User: Which surface of the bacterial CRISPR-associated endoribonuclease Cas2 does this antibody Fv cover?

Target: MYLLITYDVCTSSPSGAKRLRQVARICQNYGQRVQNSVFECLVEPAQFVSLQHQLLSVIDKELDSLRIYHLGNNYKRQIFCFGKVTSFEIEGELII

Starting design: VH: QVQLQQPGSELVRPGASVKLSCKASGYDIKVPTTHWVKQRPGQGLEWIGNILSLVGNINYNEKFKRKATLTVDTSSNTAYMELSSLTSEDSAVYFCTVGILAYWGQGTSVTVSS VL: DVVMTQTPLSLPVSLGDQASISCRSSQSLVNEEGFTNLHWYLQKPGQSPKLLIYKVSNRFSGVPDRFSGSGSGTDFTLKISRVEAEDLGVYFCSQSLNFTTTFGGGTKLEIK

Advisor: It covers several strands, a neighbouring helix and a loop. Every contact and outcome here reflects how a structure prediction sees the interface, not a laboratory measurement. Numbering runs sequentially along each chain. The best design so far is the reference.

User: Heavy V31L replaces a valine resting on target Leu4, Tyr69 and Leu71. What is the predicted binding consequence?

Advisor: Decline. Leucine keeps target Tyr69 and Leu71 but loses Leu4, and heavy Tyr27 leaves target Leu71. The longer side chain probably fits less well.

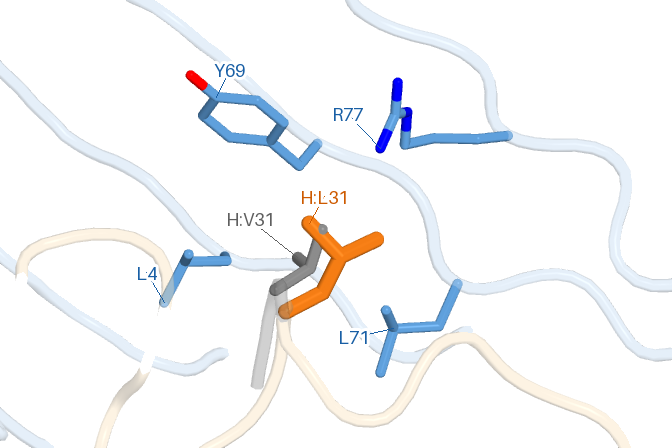
Heavy V31L, old side chain gray and new orange, with target Leu4, Tyr69 and Leu71 in blue. Throughout, dashed lines are the polar contacts of just the one model drawn; the text counts only contacts that most of the models share.

User: Light Ser96 grazes target Gln32. What does S96V do to affinity?

Advisor: Raises it, in the prediction. Valine packs against that glutamine, plausibly filling space serine leaves empty. This mutant becomes the reference.

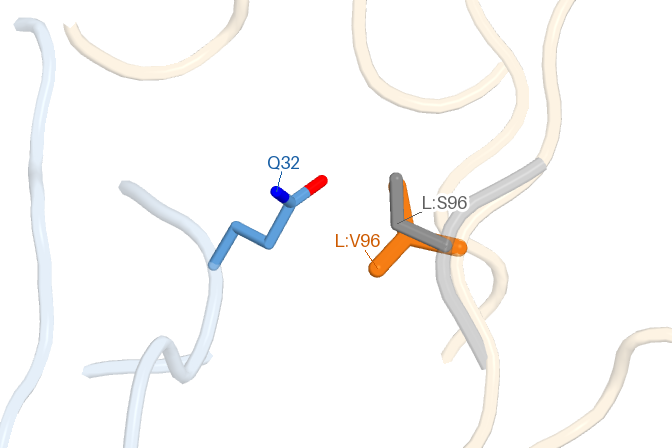
Light S96V with target Gln32.

User: Light Lys55 hydrogen-bonds to target Gln28 and the backbones of Gln28 and Gly31. True or false: K55Y would outperform the reference.

Advisor: False, it is predicted to fall far short, with no reliable placement on the target. Tyrosine probably cannot reproduce the several bonds lysine's amino group donates.

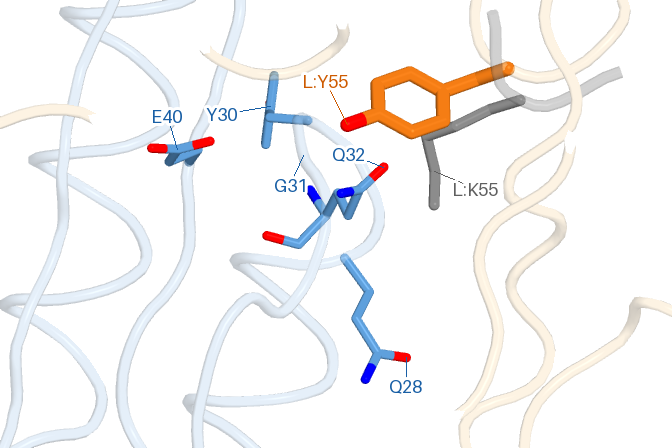
Light K55Y with target Gln28 and Gly31.

User: Heavy Y27D and V31L together replace residues touching target Leu71 and Tyr69, respectively. What is the predicted consequence?

Advisor: A steep decline. The antibody shifts, heavy Asp27 only brushes target Asn74, and heavy Leu31 has no stable partner. Losing aromatic packing may compound an edit already unfavorable alone.

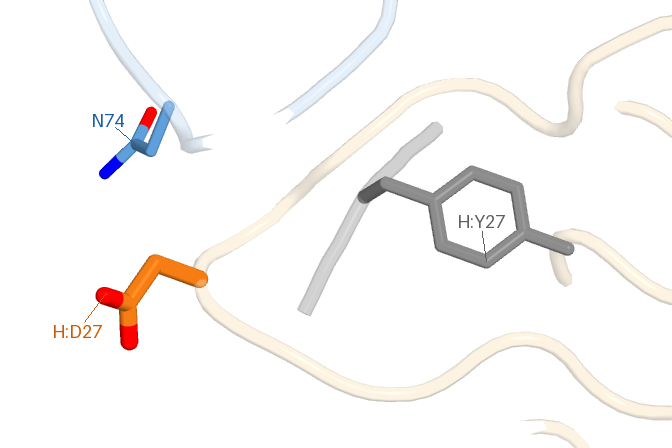
Heavy Y27D with target Asn74, the old binder overlaid on the new pose.

User: Light Glu33 touches target Ala24, hydrogen-bonds to Gln28 and forms a salt bridge with Arg33. What does E33D do to affinity?

Advisor: Leaves it about the same, as modelled. Aspartate loses the alanine contact but keeps both polar interactions, which likely matter more. The reference stays.

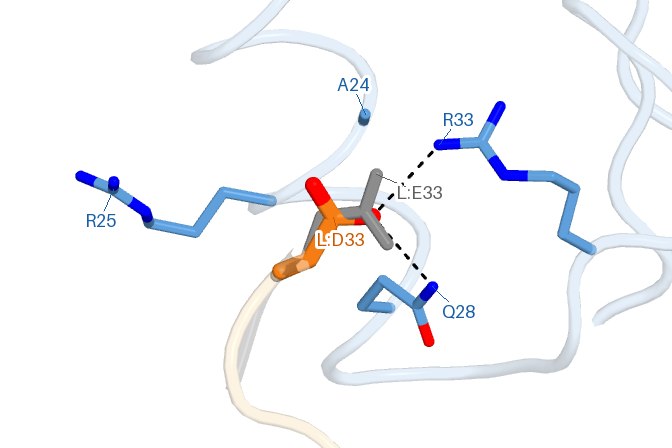
Light E33D with target Ala24, Gln28 and Arg33.

User: Heavy Tyr103 skims target Tyr2. True or false: Y103K would beat the reference.

Advisor: False, a tie is predicted. Lysine finds no lasting contact, suggesting this position contributes little.

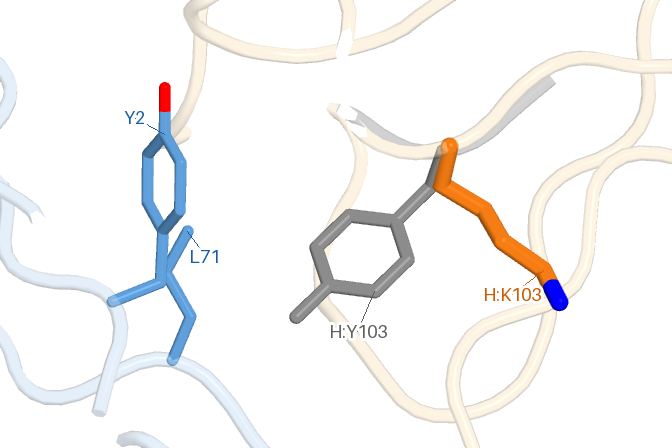
Heavy Y103K with target Tyr2 and Leu71.

User: Heavy Ile100 lies against target Gln32 and Leu42, its backbone bonding to Tyr2. What is the predicted effect of I100V?

Advisor: Negligible. Valine keeps those contacts, so isoleucine's extra carbon seems dispensable.

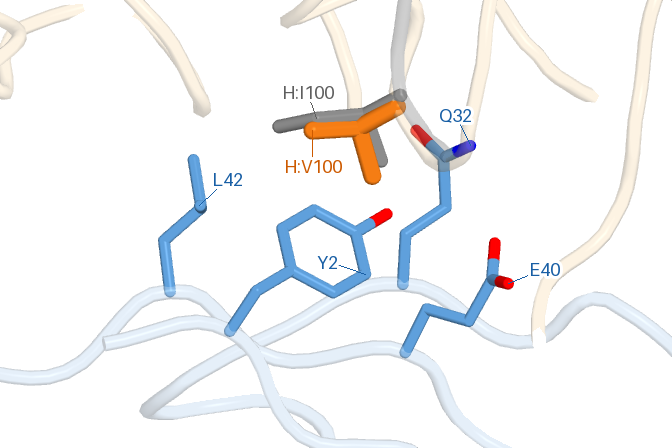
Heavy I100V with target Tyr2, Gln32 and Leu42.

User: Heavy Thr33 hydrogen-bonds to target Glu40 through both side chain and backbone. What does T33V do to affinity?

Advisor: Raises it greatly, by prediction. Valine packs against target Val34 and Glu40, and its backbone bonds to Tyr2. Heavy Pro32, Leu52 and Leu54 gain packing, though heavy Ile100 and light Lys55 each lose a hydrogen bond. Swapping hydroxyl for methyl probably suits this partly nonpolar patch. This mutant is the new reference.

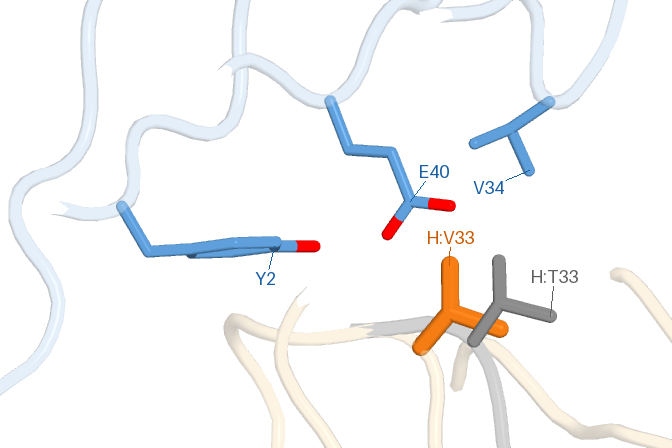
Heavy T33V with target Tyr2, Val34 and Glu40.

User: Heavy Pro32 sits against target Tyr2 and Leu71. True or false: P32L would outperform the reference.

Advisor: False, it is expected to do much worse. Leucine trades target Tyr2 for Glu40, nearby backbone bonds rearrange, and heavy Gly26 loses its bond to target Asn73. Proline's rigidity may hold this loop in shape.

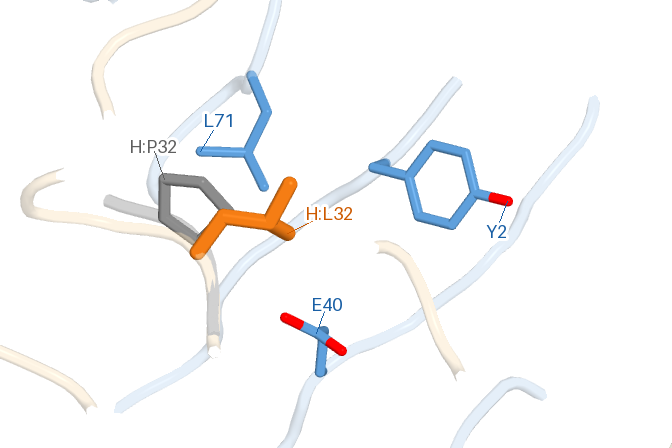
Heavy P32L with target Tyr2, Glu40 and Leu71.

User: Heavy Gly26 bonds backbone to backbone with target Asn73, and heavy Leu54 touches target Leu4, Tyr69 and Ile90. What is predicted for G26I with L54Y?

Advisor: A large decline. The pose moves, heavy Ile26 holds no contact, and heavy Tyr54 keeps only target Tyr69, adding a hydrogen bond to it. Lost glycine flexibility or added bulk could each be responsible.

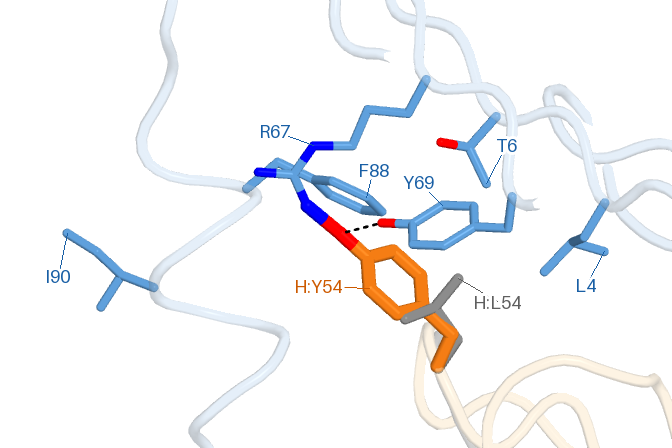
Heavy L54Y with target Leu4, Tyr69 and Ile90.

User: Heavy Ile100 now touches target Gln32, Glu40 and Leu42, while light Glu33 engages target Gln28 and Arg33. What do heavy I100M and light E33D together do to affinity?

Advisor: Raise it, as computed. Methionine additionally reaches target Gly31 and Cys41, and aspartate adds a backbone hydrogen bond to target Arg25. Flexible methionine may follow the surface better, though this pair alone cannot assign credit. Both edits enter the reference.

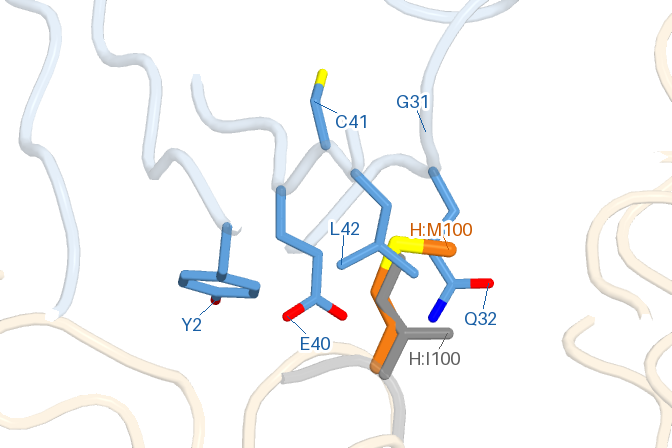
Heavy I100M with target Gly31, Gln32, Glu40, Cys41 and Leu42.

User: Heavy Gly99 only brushes target Tyr2 and Leu42. True or false: G99L would beat the reference.

Advisor: False, it is predicted to underperform. Leucine meets target Tyr2 and Leu71, but heavy Val2, Val33 and Leu54 each lose a contact. The added side chain probably displaces its neighbours.

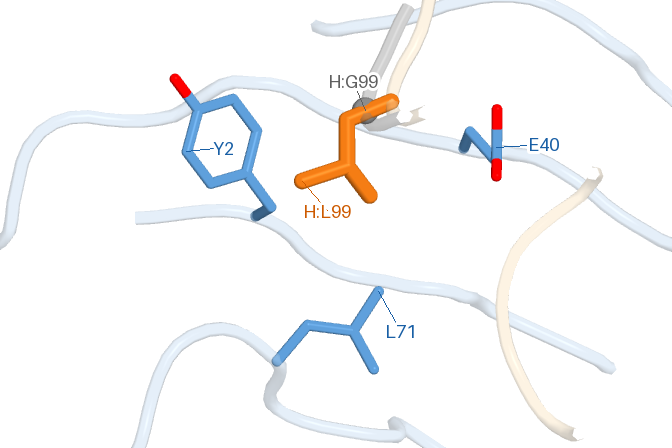
Heavy G99L with target Tyr2, Glu40 and Leu71.

User: Heavy Met100 spans target Gly31, Gln32 and Glu40 through Leu42, and light Ser61 grazes target Glu44. What is predicted for heavy M100H with light S61K?

Advisor: Decline. Histidine misses target Gly31 and Cys41, and lysine finds no steady partner. A rigid polar ring may fit less well, but the edits are not separated.

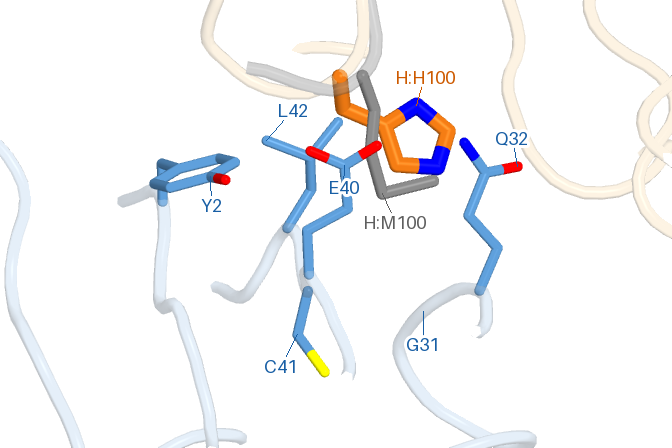
Heavy M100H with target Gly31, Gln32, Cys41 and Leu42.

User: Light Asp33 bonds with target Arg25, Gln28 and Arg33. What does the reversal D33E do to affinity?

Advisor: Leaves predicted affinity essentially alone. Glutamate drops the target Arg25 bond but keeps the others. That points to heavy Met100 as the source of the earlier paired gain. The reference keeps aspartate.

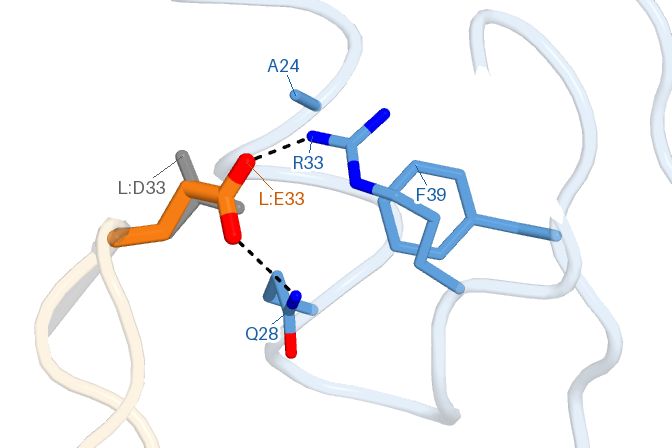
Light D33E with target Gln28 and Arg33.

User: Heavy Leu54 rests on target Leu4 and Tyr69, and heavy Met100 on the patch around target Gln32 and Leu42. True or false: L54P with M100I would outperform the reference.

Advisor: False, it fares far worse in the prediction, and no dependable pose emerges. Isoleucine is compatible with earlier poses, so proline distorting its loop is a plausible but unisolated cause.

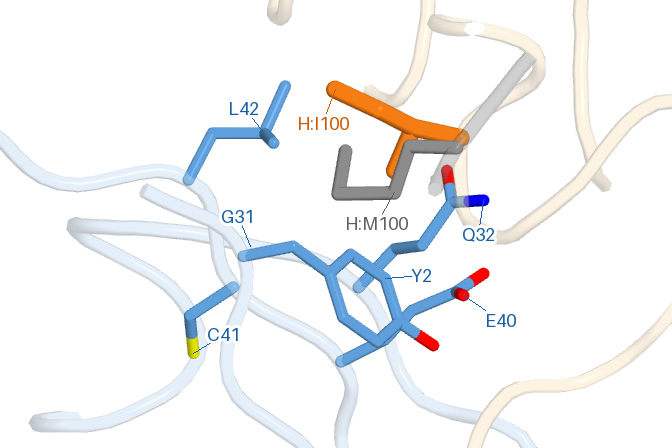
Heavy M100I with target Gln32, Glu40 and Leu42, the mutant overlaid on the earlier pose.

User: Light Phe99 lies across target Arg33, Val34 and Gln35. What is the predicted consequence of F99T?

Advisor: Practically none. Threonine only skims target Arg33 and Val34, so the contacts do not explain the tie.

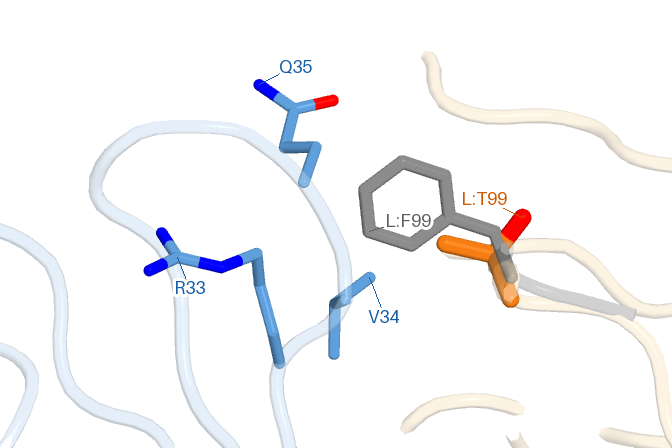
Light F99T with target Arg33, Val34 and Gln35.

User: Heavy Gly99 lightly meets target Tyr2 and Leu42. What does G99D do to affinity?

Advisor: Reduces it, as modelled. Aspartate packs against target Tyr2, while heavy Val2, heavy Gly26 and light Tyr54 lose contacts. Since leucine also hurts, limited room seems a likelier cause than charge.

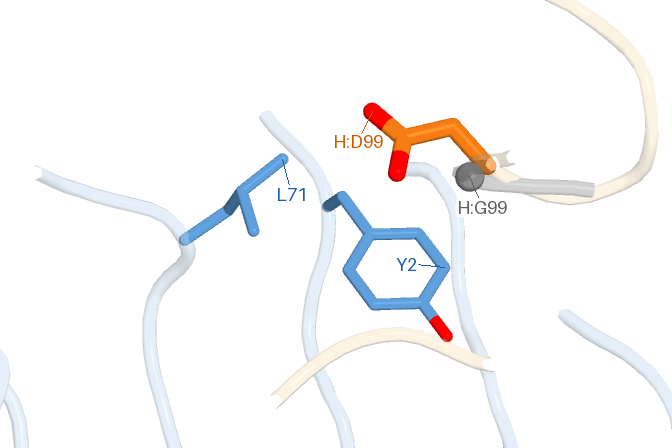
Heavy G99D with target Tyr2 and Leu71.

User: Light Lys55 bonds to target Gln28 and Gly31, and light Val96 touches target Gln32. True or false: K55S with V96A would beat the reference.

Advisor: False, it is predicted to trail badly. Serine has no stable contact, alanine scarcely reaches target Gln32, and light Asp33 loses its salt bridge. Both replacements are probably too short, though their shares are unknown.

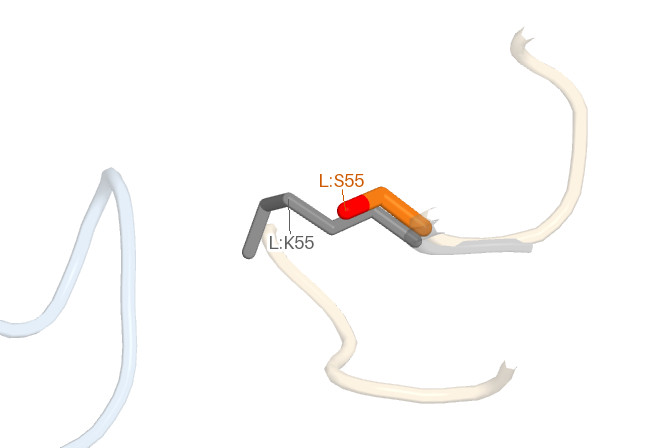
Light K55S, the old binder overlaid on the new pose, with no target residue near enough to draw.

User: Which design is best overall?

Advisor: The one carrying heavy T33V and I100M with light E33D and S96V, predicted to bind far better than the start.

Final design: VH: QVQLQQPGSELVRPGASVKLSCKASGYDIKVPVTHWVKQRPGQGLEWIGNILSLVGNINYNEKFKRKATLTVDTSSNTAYMELSSLTSEDSAVYFCTVGMLAYWGQGTSVTVSS VL: DVVMTQTPLSLPVSLGDQASISCRSSQSLVNEDGFTNLHWYLQKPGQSPKLLIYKVSNRFSGVPDRFSGSGSGTDFTLKISRVEAEDLGVYFCSQVLNFTTTFGGGTKLEIK

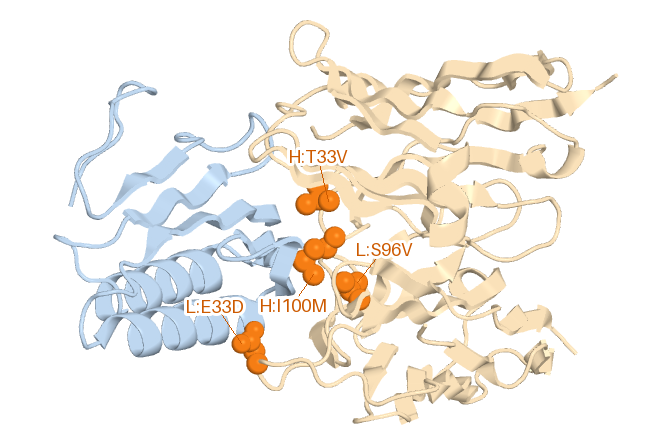
The final complex, target pale blue and binder pale orange, with changed side chains as orange spheres.

User: What does this target want from a binder?

Advisor: The predictions favor well-sized nonpolar side chains over the strands: heavy Val33 on target Val34 and Glu40, light Val96 on target Gln32, and flexible heavy Met100 reaching target Gly31 and Cys41. Near the helix they favor polar partners, with light Lys55 donating hydrogen bonds to the target backbone and either acid at light 33 facing target Arg33.

Heavy 103 and light 99 appear more tolerant. The predictions favor keeping heavy Val31, Pro32 and Gly99, where extra bulk costs existing contacts. On weaker evidence from paired edits, they also discourage replacing heavy Gly26, Tyr27 or Leu54.